# Side-chain swaps in a nanobody designed against an alphaproteobacterial response regulator

Target, a response regulator from Alphaproteobacteria: MTGPLFQKHILTVEDEPLVAMLLEDMLEQEGAIVVGPSMRLDQAMELAQTRKIDAAILDVNLGGQNSFALAELLKERGVPHLFVTGYGESVRSEAQTDAPILAKPFRVTEVRDVLVRLLSETAGR

Starting nanobody binder, numbered sequentially along the chain: QVQLQESGGGLVQAGGSLRLSCAVSGIKYSFNAMYWYRQAPGKQRELVAIIRRKGSTAYADSAKGRFTISRDNTKNTVYLQMDNLKPEDTAVYYCNAFDKSNEYWGQGTQVTVSS

In silico complex, binder last:
């Protein structure tokens, strides 16, 4: 019942429904509260401004738009995040970010472990 | 020890059908969800279908309308019924599940669809 993600509010931004369900299942098993999942950048931006969010999982490409503006909004609010990217995408050079990046296909346990680390590193903020 | 074992693969002509099975052993409960993936030669592994313990299902676009995921909780077994098979469905098919501690994968079953 308890664990590092228990009752943490995790924003999930992913436009592939199967991947969104996979992430939602992992978060549910950890006892986290899923914000979203959002498939659109405008909806995700609204959630990021109006909801309690402890950390975020961001797909880089949302139907032809990138999520870098959302990542900047989260950074301004002190909300840690990680990117999930499809093969052939480059996040670090384009976004100029220190956020963790996981390439698809990923293991769901990798995502969980990165989230745990992010939350522990930002606990003083 | 938890084990997932796929079966039911084989060679089939285009337009044919196969039913894959994934038997789960080594636990006394069902996973919250079970997943089918496939990996074609030279391609990355892709998620094909999901079934949750509560019964909801979802499919990749390439599988919709042709594949049906189902389960039999009394046998702790998940099925993938594949109809109207096409040569591009040729792949090794894997079943997958996870819990808080681990991810579990079967060793895979080969499906080959001849034209």
């Amino acid at each position: 019942m308890t664990g590092p993600l228990f009752q943490k509010h995790i924003l999930t931004v992913e436009d592939e429904p199967l991947v969104a369900m996979l992430l939602e299942d992992m978060l549910e098993q950890e006892g986290a509260i899923v914000v979203g999942p959002s498939m659109r950048l405008d909806q995700a931006m609204e959630l990021a401004q109006t909801r309690k969010i402890d950390a975020a999982i961001l797909d880089v490409n949302l139907g032809g738009q990138n999520s870098f503006a959302l990542a900047e909004l989260l950074k301004e609010r002190g909300v840690p995040h990680l990117f999930v990217t499809g093969y052939g995408e480059s996040v670090r050079s384009e976004a100029q970010t220190d956020a963790p990046i996981l390439a698809k296909p990923f293991r769901v346990t990798e995502v969980r472990d990165v989230l745990v680390r992010l939350l522990s590193e930002t606990a003083g903020r | 020890q938890v084990q997932l074992q796929e079966s039911g693969g084989g060679l089939v002509q285009a337009g044919g059908s196969l039913r894959l099975s994934c038997a789960v052993s080594g636990i006394k409960y069902s996973f919250n969800a079970m997943y089918w993936y496939r990996q074609a030669p030279g391609k990355q592994r892709e998620l094909v279908a999901i079934i949750r313990r509560k019964g909801s299902t979802a499919y990749a676009d390439s599988a919709k309308g042709r594949f049906t995921i189902s389960r039999d909780n009394t046998k702790n077994t998940v099925y993938l019924q594949m109809d109207n098979l096409k040569p591009e469905d040729t792949a090794v098919y894997y079943c997958n599940a996870f819990d808080k501690s681990n991810e579990y994968w079967g060793q895979g079953t080969q499906v080959t669809v001849s034209s």

All structures were computed, and every effect on binding was inferred from those models rather than measured.

## Variant 1: A58->P + E103->Y

Binder A58, in CDR2, rested against target M21. Binder E103, in CDR3, formed a salt bridge with target R107 and hydrogen bonds with target T109 and the V108 backbone. The pair of swaps ranked worse than the starting design, which remained the running best. Neither new residue could be placed reliably, so the lost charge and proline's backbone constraint were both possible causes.

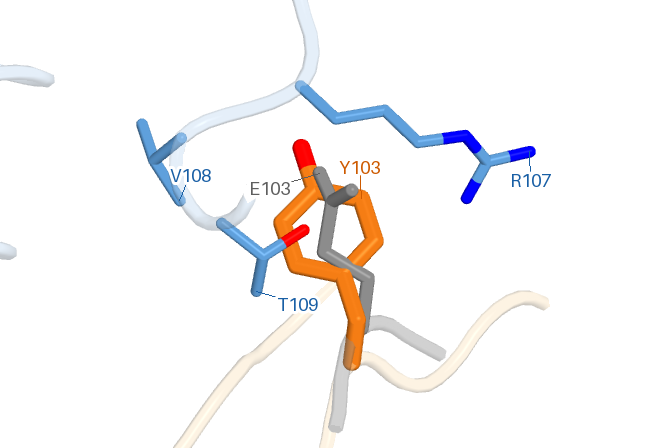
E103->Y beside target R107, V108 and T109, with the old side chain gray, the new one orange and target residues blue. Only one of the repeated predictions is pictured each time, with dashes for its possible hydrogen bonds; a bond that most other predictions lack is treated as absent in the text.

## Variant 2: S56->R

Binder S56, in CDR2, had no consistent contact with the target. Arginine here was predicted to strengthen binding, and the variant became the running best. R56 lay against target M21 and paired with target E24, probably because its long, positive side chain reached an acidic patch that serine could not. Nearby, binder R52 traded target D25 for E28, and binder N32 gained a hydrogen bond to target D25.

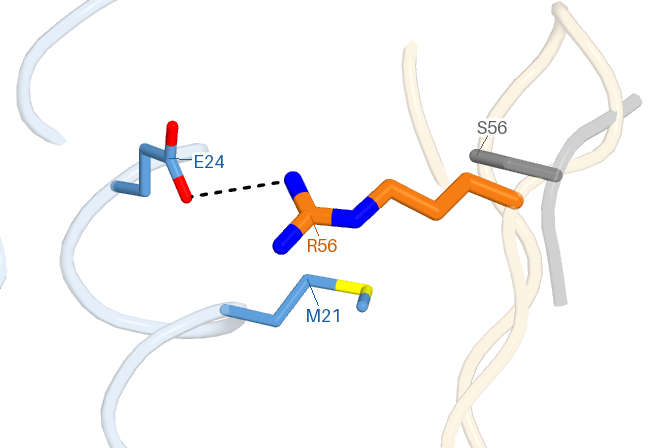
S56->R with target M21 and E24.

## Variant 3: R52->K

Binder R52, in CDR2, touched target M21 and formed a salt bridge with target E28. With lysine the modelled interface improved, and the swap was carried forward. K52 kept these contacts and also paired with target E24, while binder N32 gained a hydrogen bond to target E28. The slimmer cation may have fitted more easily between the glutamates.

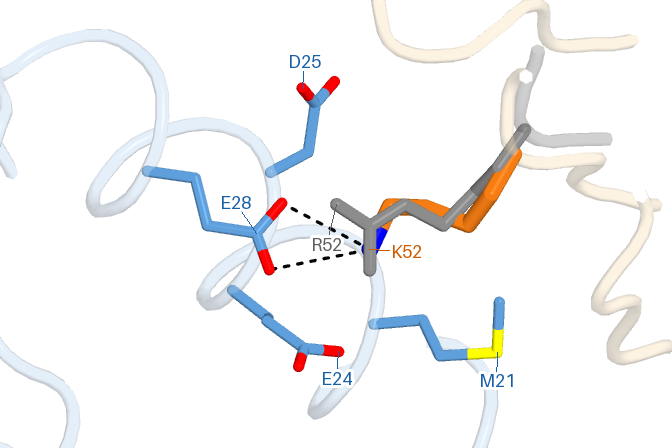
R52->K with target M21, E24, D25 and E28.

## Variant 4: N32->R

Binder N32, in CDR1, hydrogen-bonded to target D25 and E28 and lay against target Q29. The variant came out far behind the running best in the prediction. R32 formed a salt bridge with target E28 and still touched Q29, but the bond to D25 disappeared. A compact polar residue seemed to suit this spot better than a long cation, despite the acidic surroundings.

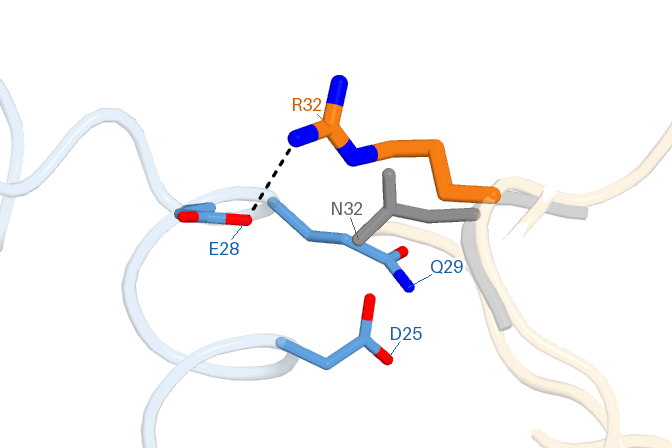
N32->R with target D25, E28 and Q29.

## Variant 5: A33->S + R56->S

Binder A33, in CDR1, sat against target D25, and binder R56 engaged target M21 and E24. The predicted effect was strongly negative. S33 hydrogen-bonded to target D25, but S56 made no lasting contact. Undoing the gain of variant 2 probably explained part of the decline, although the effect of S33 was not isolated.

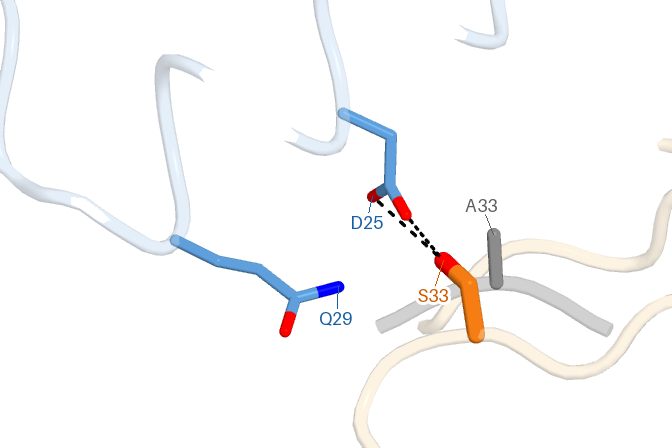
A33->S with target D25 and Q29.

## Variant 6: D99->G

Binder D99, in CDR3, only grazed target Q29. Glycine was predicted to weaken binding substantially. G99 was just as peripheral, but binder F98 lost target L22 and binder K52 lost its salt bridge with target E24. Direct contacts at position 99 did not explain the result; glycine may have loosened the loop that positioned F98.

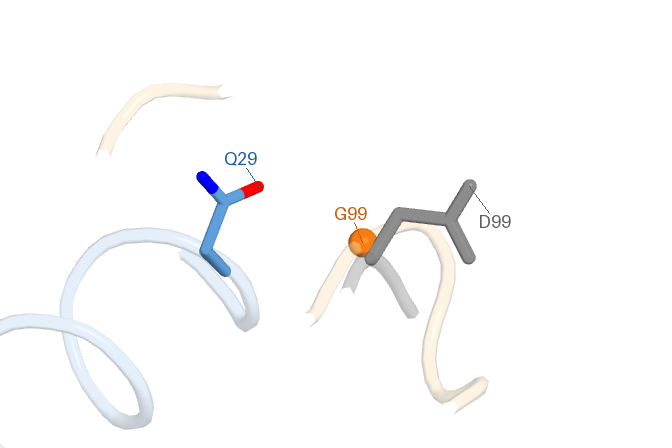
D99->G with target Q29.

## Variant 7: F98->L

Binder F98, in CDR3, nestled among target L22, D25, M26, Q29 and V108, with a hydrogen bond to Q29 involving the backbone. The leucine variant ranked worse. L98 retained only target M26 and V108, suggesting that hydrophobicity without the broad aromatic ring was not enough to fill this site.

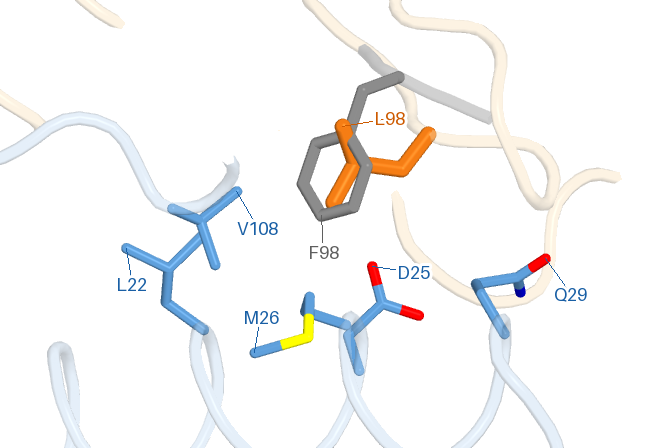
F98->L with target L22, D25, M26, Q29 and V108.

## Variant 8: A58->L

In the running best, binder A58 lay against target P17 and L18. With leucine the modelled interface deteriorated sharply. L58 added target M21, but binder N32, A33 and K52 lost contacts with target E28, D25 and E24, respectively. The extra bulk may have nudged the binder away from the acidic patch.

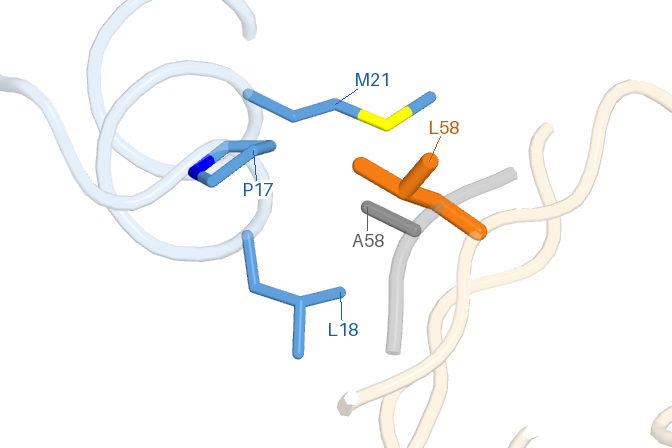
A58->L with target P17, L18 and M21.

## Variant 9: Y59->F

Binder Y59, in CDR2, made only glancing contact with target L18. The prediction was essentially unchanged, and the running best kept its tyrosine. F59 was equally marginal to the interface, so the hydroxyl group apparently contributed little.

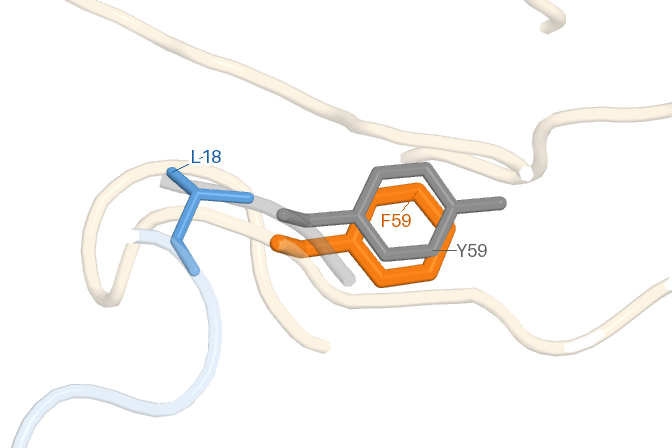
Y59->F with target L18.

## Variant 10: A58->P + D99->P

Binder A58 contacted target P17 and L18, while binder D99 brushed target Q29. The double swap ranked far worse, and the model gave no dependable placement for either proline. Proline restricts the backbone and removes its amide hydrogen, which could have distorted CDR2, CDR3 or both.

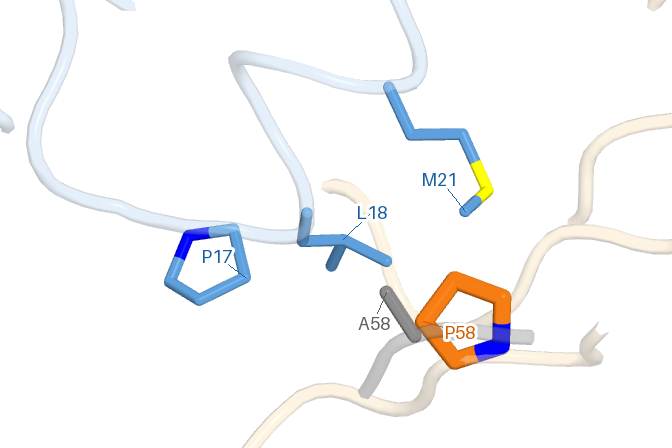
A58->P with target P17, L18 and M21.

## Variant 11: T57->S + A58->P

Binder T57, in CDR2, skimmed target M21, and its neighbour A58 met target P17 and L18. Together the swaps were predicted to weaken binding greatly. S57 had no persistent contact, and P58 touched target L18 and M21. Binder N32 lost target E28 and Q29, and binder A33 lost target D25. This resembled the shift seen with L58 and suggested crowding at position 58, though S57 may have contributed.

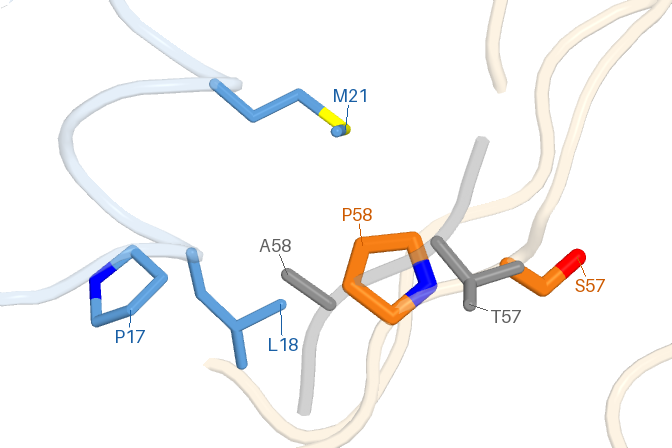
T57->S + A58->P with target P17, L18 and M21.

## Variant 12: A58->W

Binder A58 presented only a methyl group to target P17 and L18. Tryptophan came out far behind in the prediction. Its position in the complex was uncertain, so no new contacts could be assigned. Taken with the leucine result, this suggested little room for anything larger than alanine.

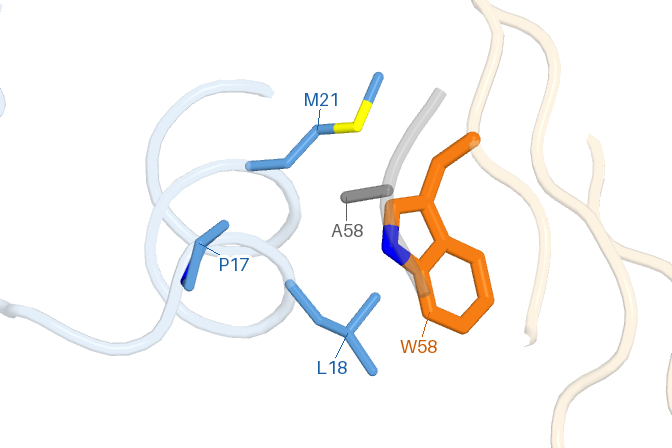
A58->W with target P17, L18 and M21.

## Variant 13: I50->E + K52->F

Binder I50, in CDR2, covered target L18 and M21, and binder K52 touched target M21 and paired with E24 and E28. The predicted effect was heavily negative, with no trustworthy binding geometry. The swaps put a charge against a hydrophobic surface and removed a cation from an acidic one, and either mismatch could have been responsible.

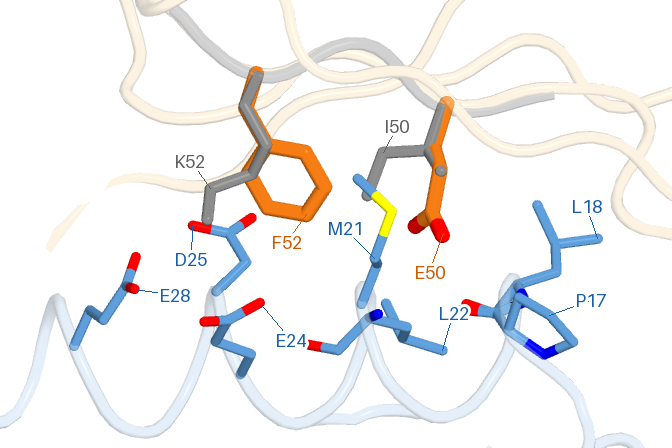
I50->E + K52->F, overlaid on the earlier design's pose, with target P17, L18, M21, L22, E24, D25 and E28.

## Variant 14: N32->G + Y59->N

Binder N32 hydrogen-bonded to target D25 and E28, whereas binder Y59 hardly reached target L18. This variant ranked much worse, and the model left the placement of both residues unresolved. Losing the N32 amide was a plausible cause, but a structural cost from N59 could not be excluded.

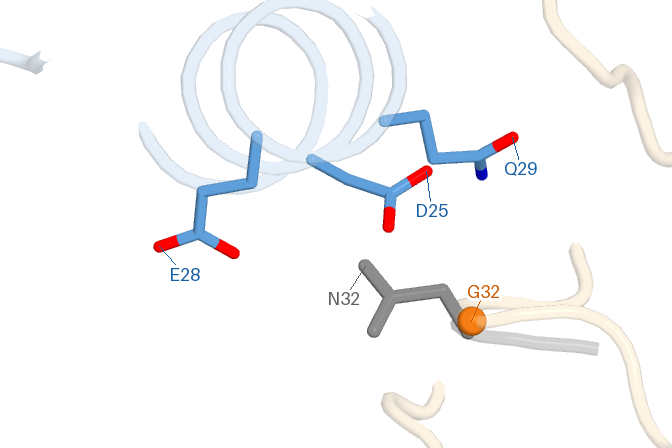
N32->G with target D25, E28 and Q29.

## Variant 15: Y59->V + K100->R

Binder Y59 lay at the fringe near target L18. Binder K100, in CDR3, rested on target Q29 and E30 and made backbone-mediated hydrogen bonds with target T2 and R112. The combination was predicted to strengthen binding, and both swaps entered the running best. V59 stayed peripheral, while R100 kept the lysine's contacts and added a salt bridge with target E30 and a backbone hydrogen bond with Q29. These pointed to arginine as the likelier contributor, although neither swap was tested alone.

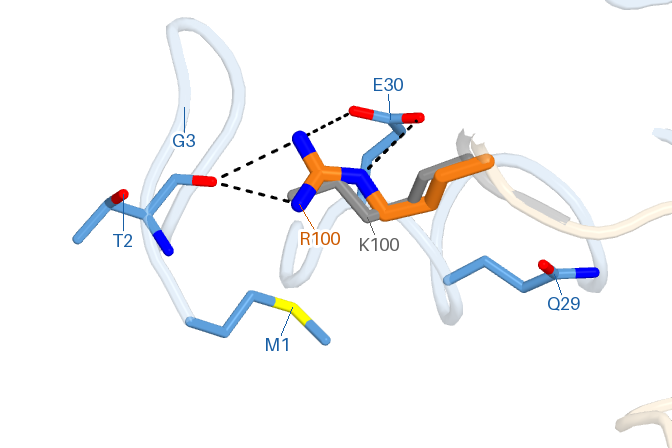
K100->R with target M1, T2, G3, Q29 and E30.

## Variant 16: T57->S + F98->E

Binder T57 lightly touched target M21, and binder F98 filled the site lined by target L22, D25, M26, Q29 and V108. The modelled interface deteriorated severely, leaving no credible arrangement for the new residues. A carboxylate would be poorly suited to a largely hydrophobic site beside target D25, but the contribution of S57 was not separated.

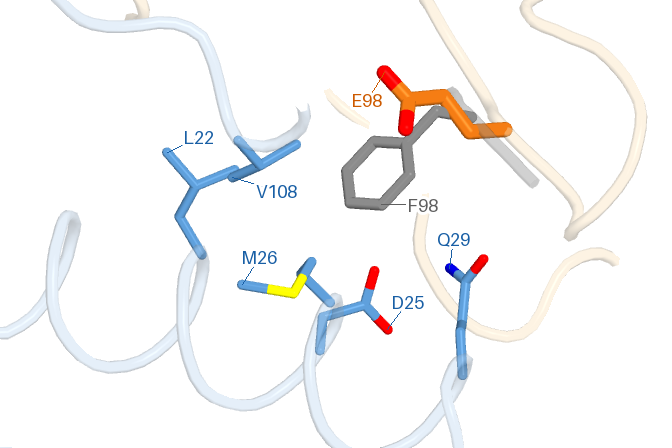
F98->E with target L22, D25, M26, Q29 and V108.

## Variant 17: N32->R + R56->K

Binder N32 contacted target D25, E28 and Q29, and binder R56 lay on target M21 while pairing with E24. The variant came out behind in the prediction. R32 formed salt bridges with target D25 and E28, but K56 kept only target M21, and binder A33 lost target D25. Both the bulk of R32, already unfavorable in variant 4, and the shorter reach of K56 may have counted against it.

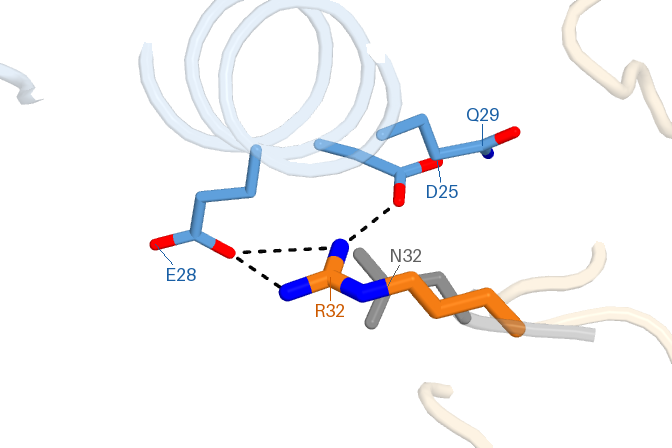
N32->R with target D25, E28 and Q29.

## Variant 18: Y35->N

Binder Y35, in CDR1, leaned on target L22 and hydrogen-bonded to target D25. Asparagine had a large negative predicted effect. N35 scarcely reached target L22 and made no bond to D25, and binder N32 and K52 also lost contacts. Tyrosine probably suited this position because it supplied both a ring for the leucine and a hydroxyl for the aspartate.

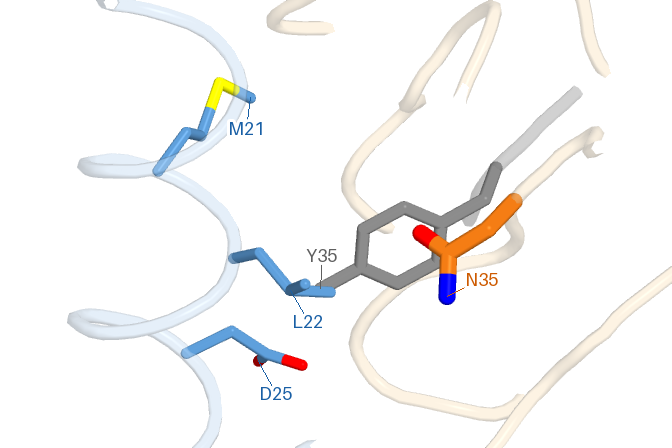
Y35->N with target M21, L22 and D25.

## Variant 19: F98->H

Binder F98 spanned target L22, D25, M26, Q29 and V108. Histidine ranked worse and was not kept. H98 hydrogen-bonded to target D25 and preserved the backbone bond with Q29, but gave up the hydrophobic contacts. As with leucine and glutamate, the replacement seemed unable to match phenylalanine's broad nonpolar surface.

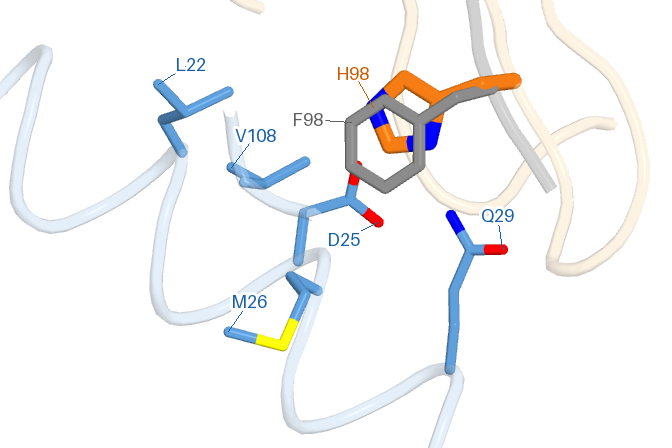
F98->H with target L22, D25, M26, Q29 and V108.

## Final design and the target's preferences

The best design overall was variant 15, carrying R52->K + S56->R + Y59->V + K100->R. It ranked far better than the start, and its interface was predicted with confidence.

Final binder sequence: QVQLQESGGGLVQAGGSLRLSCAVSGIKYSFNAMYWYRQAPGKQRELVAIIKRKGRTAVADSAKGRFTISRDNTKNTVYLQMDNLKPEDTAVYYCNAFDRSNEYWGQGTQVTVSS

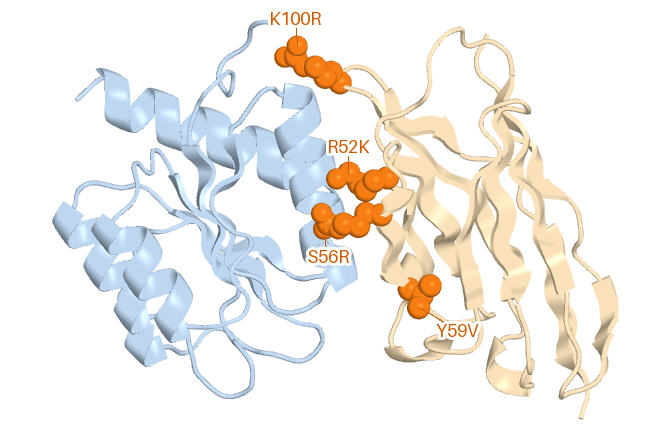
The whole final complex, with the target pale blue, the binder pale orange and side chains that differ from the start as orange spheres.

The predictions favored a hydrophobic centre bordered by well-placed positive charges. At the centre, the binder needed a large nonpolar ring at position 98 for target L22, M26 and V108, and tyrosine at 35 for target L22 and D25. Binder I50 and framework L47 covered target L18, with I50 also meeting M21, although neither was varied alone.

Along the target's acidic helical surface, the preferred binder residues were lysine at 52 for E24 and E28, arginine at 56 for E24, and a compact asparagine at 32 for D25 and E28. Arginine at 100 was probably helpful opposite target E30. Binder E103 supplied the opposite charge to target R107, while position 59 tolerated phenylalanine or valine.

The models argued against bulky residues or proline at binder position 58, smaller or polar replacements at 35 and 98, arginine at 32, and glycine or proline at 99. An added contact tended to be favored only when the rest of the interface stayed largely in place.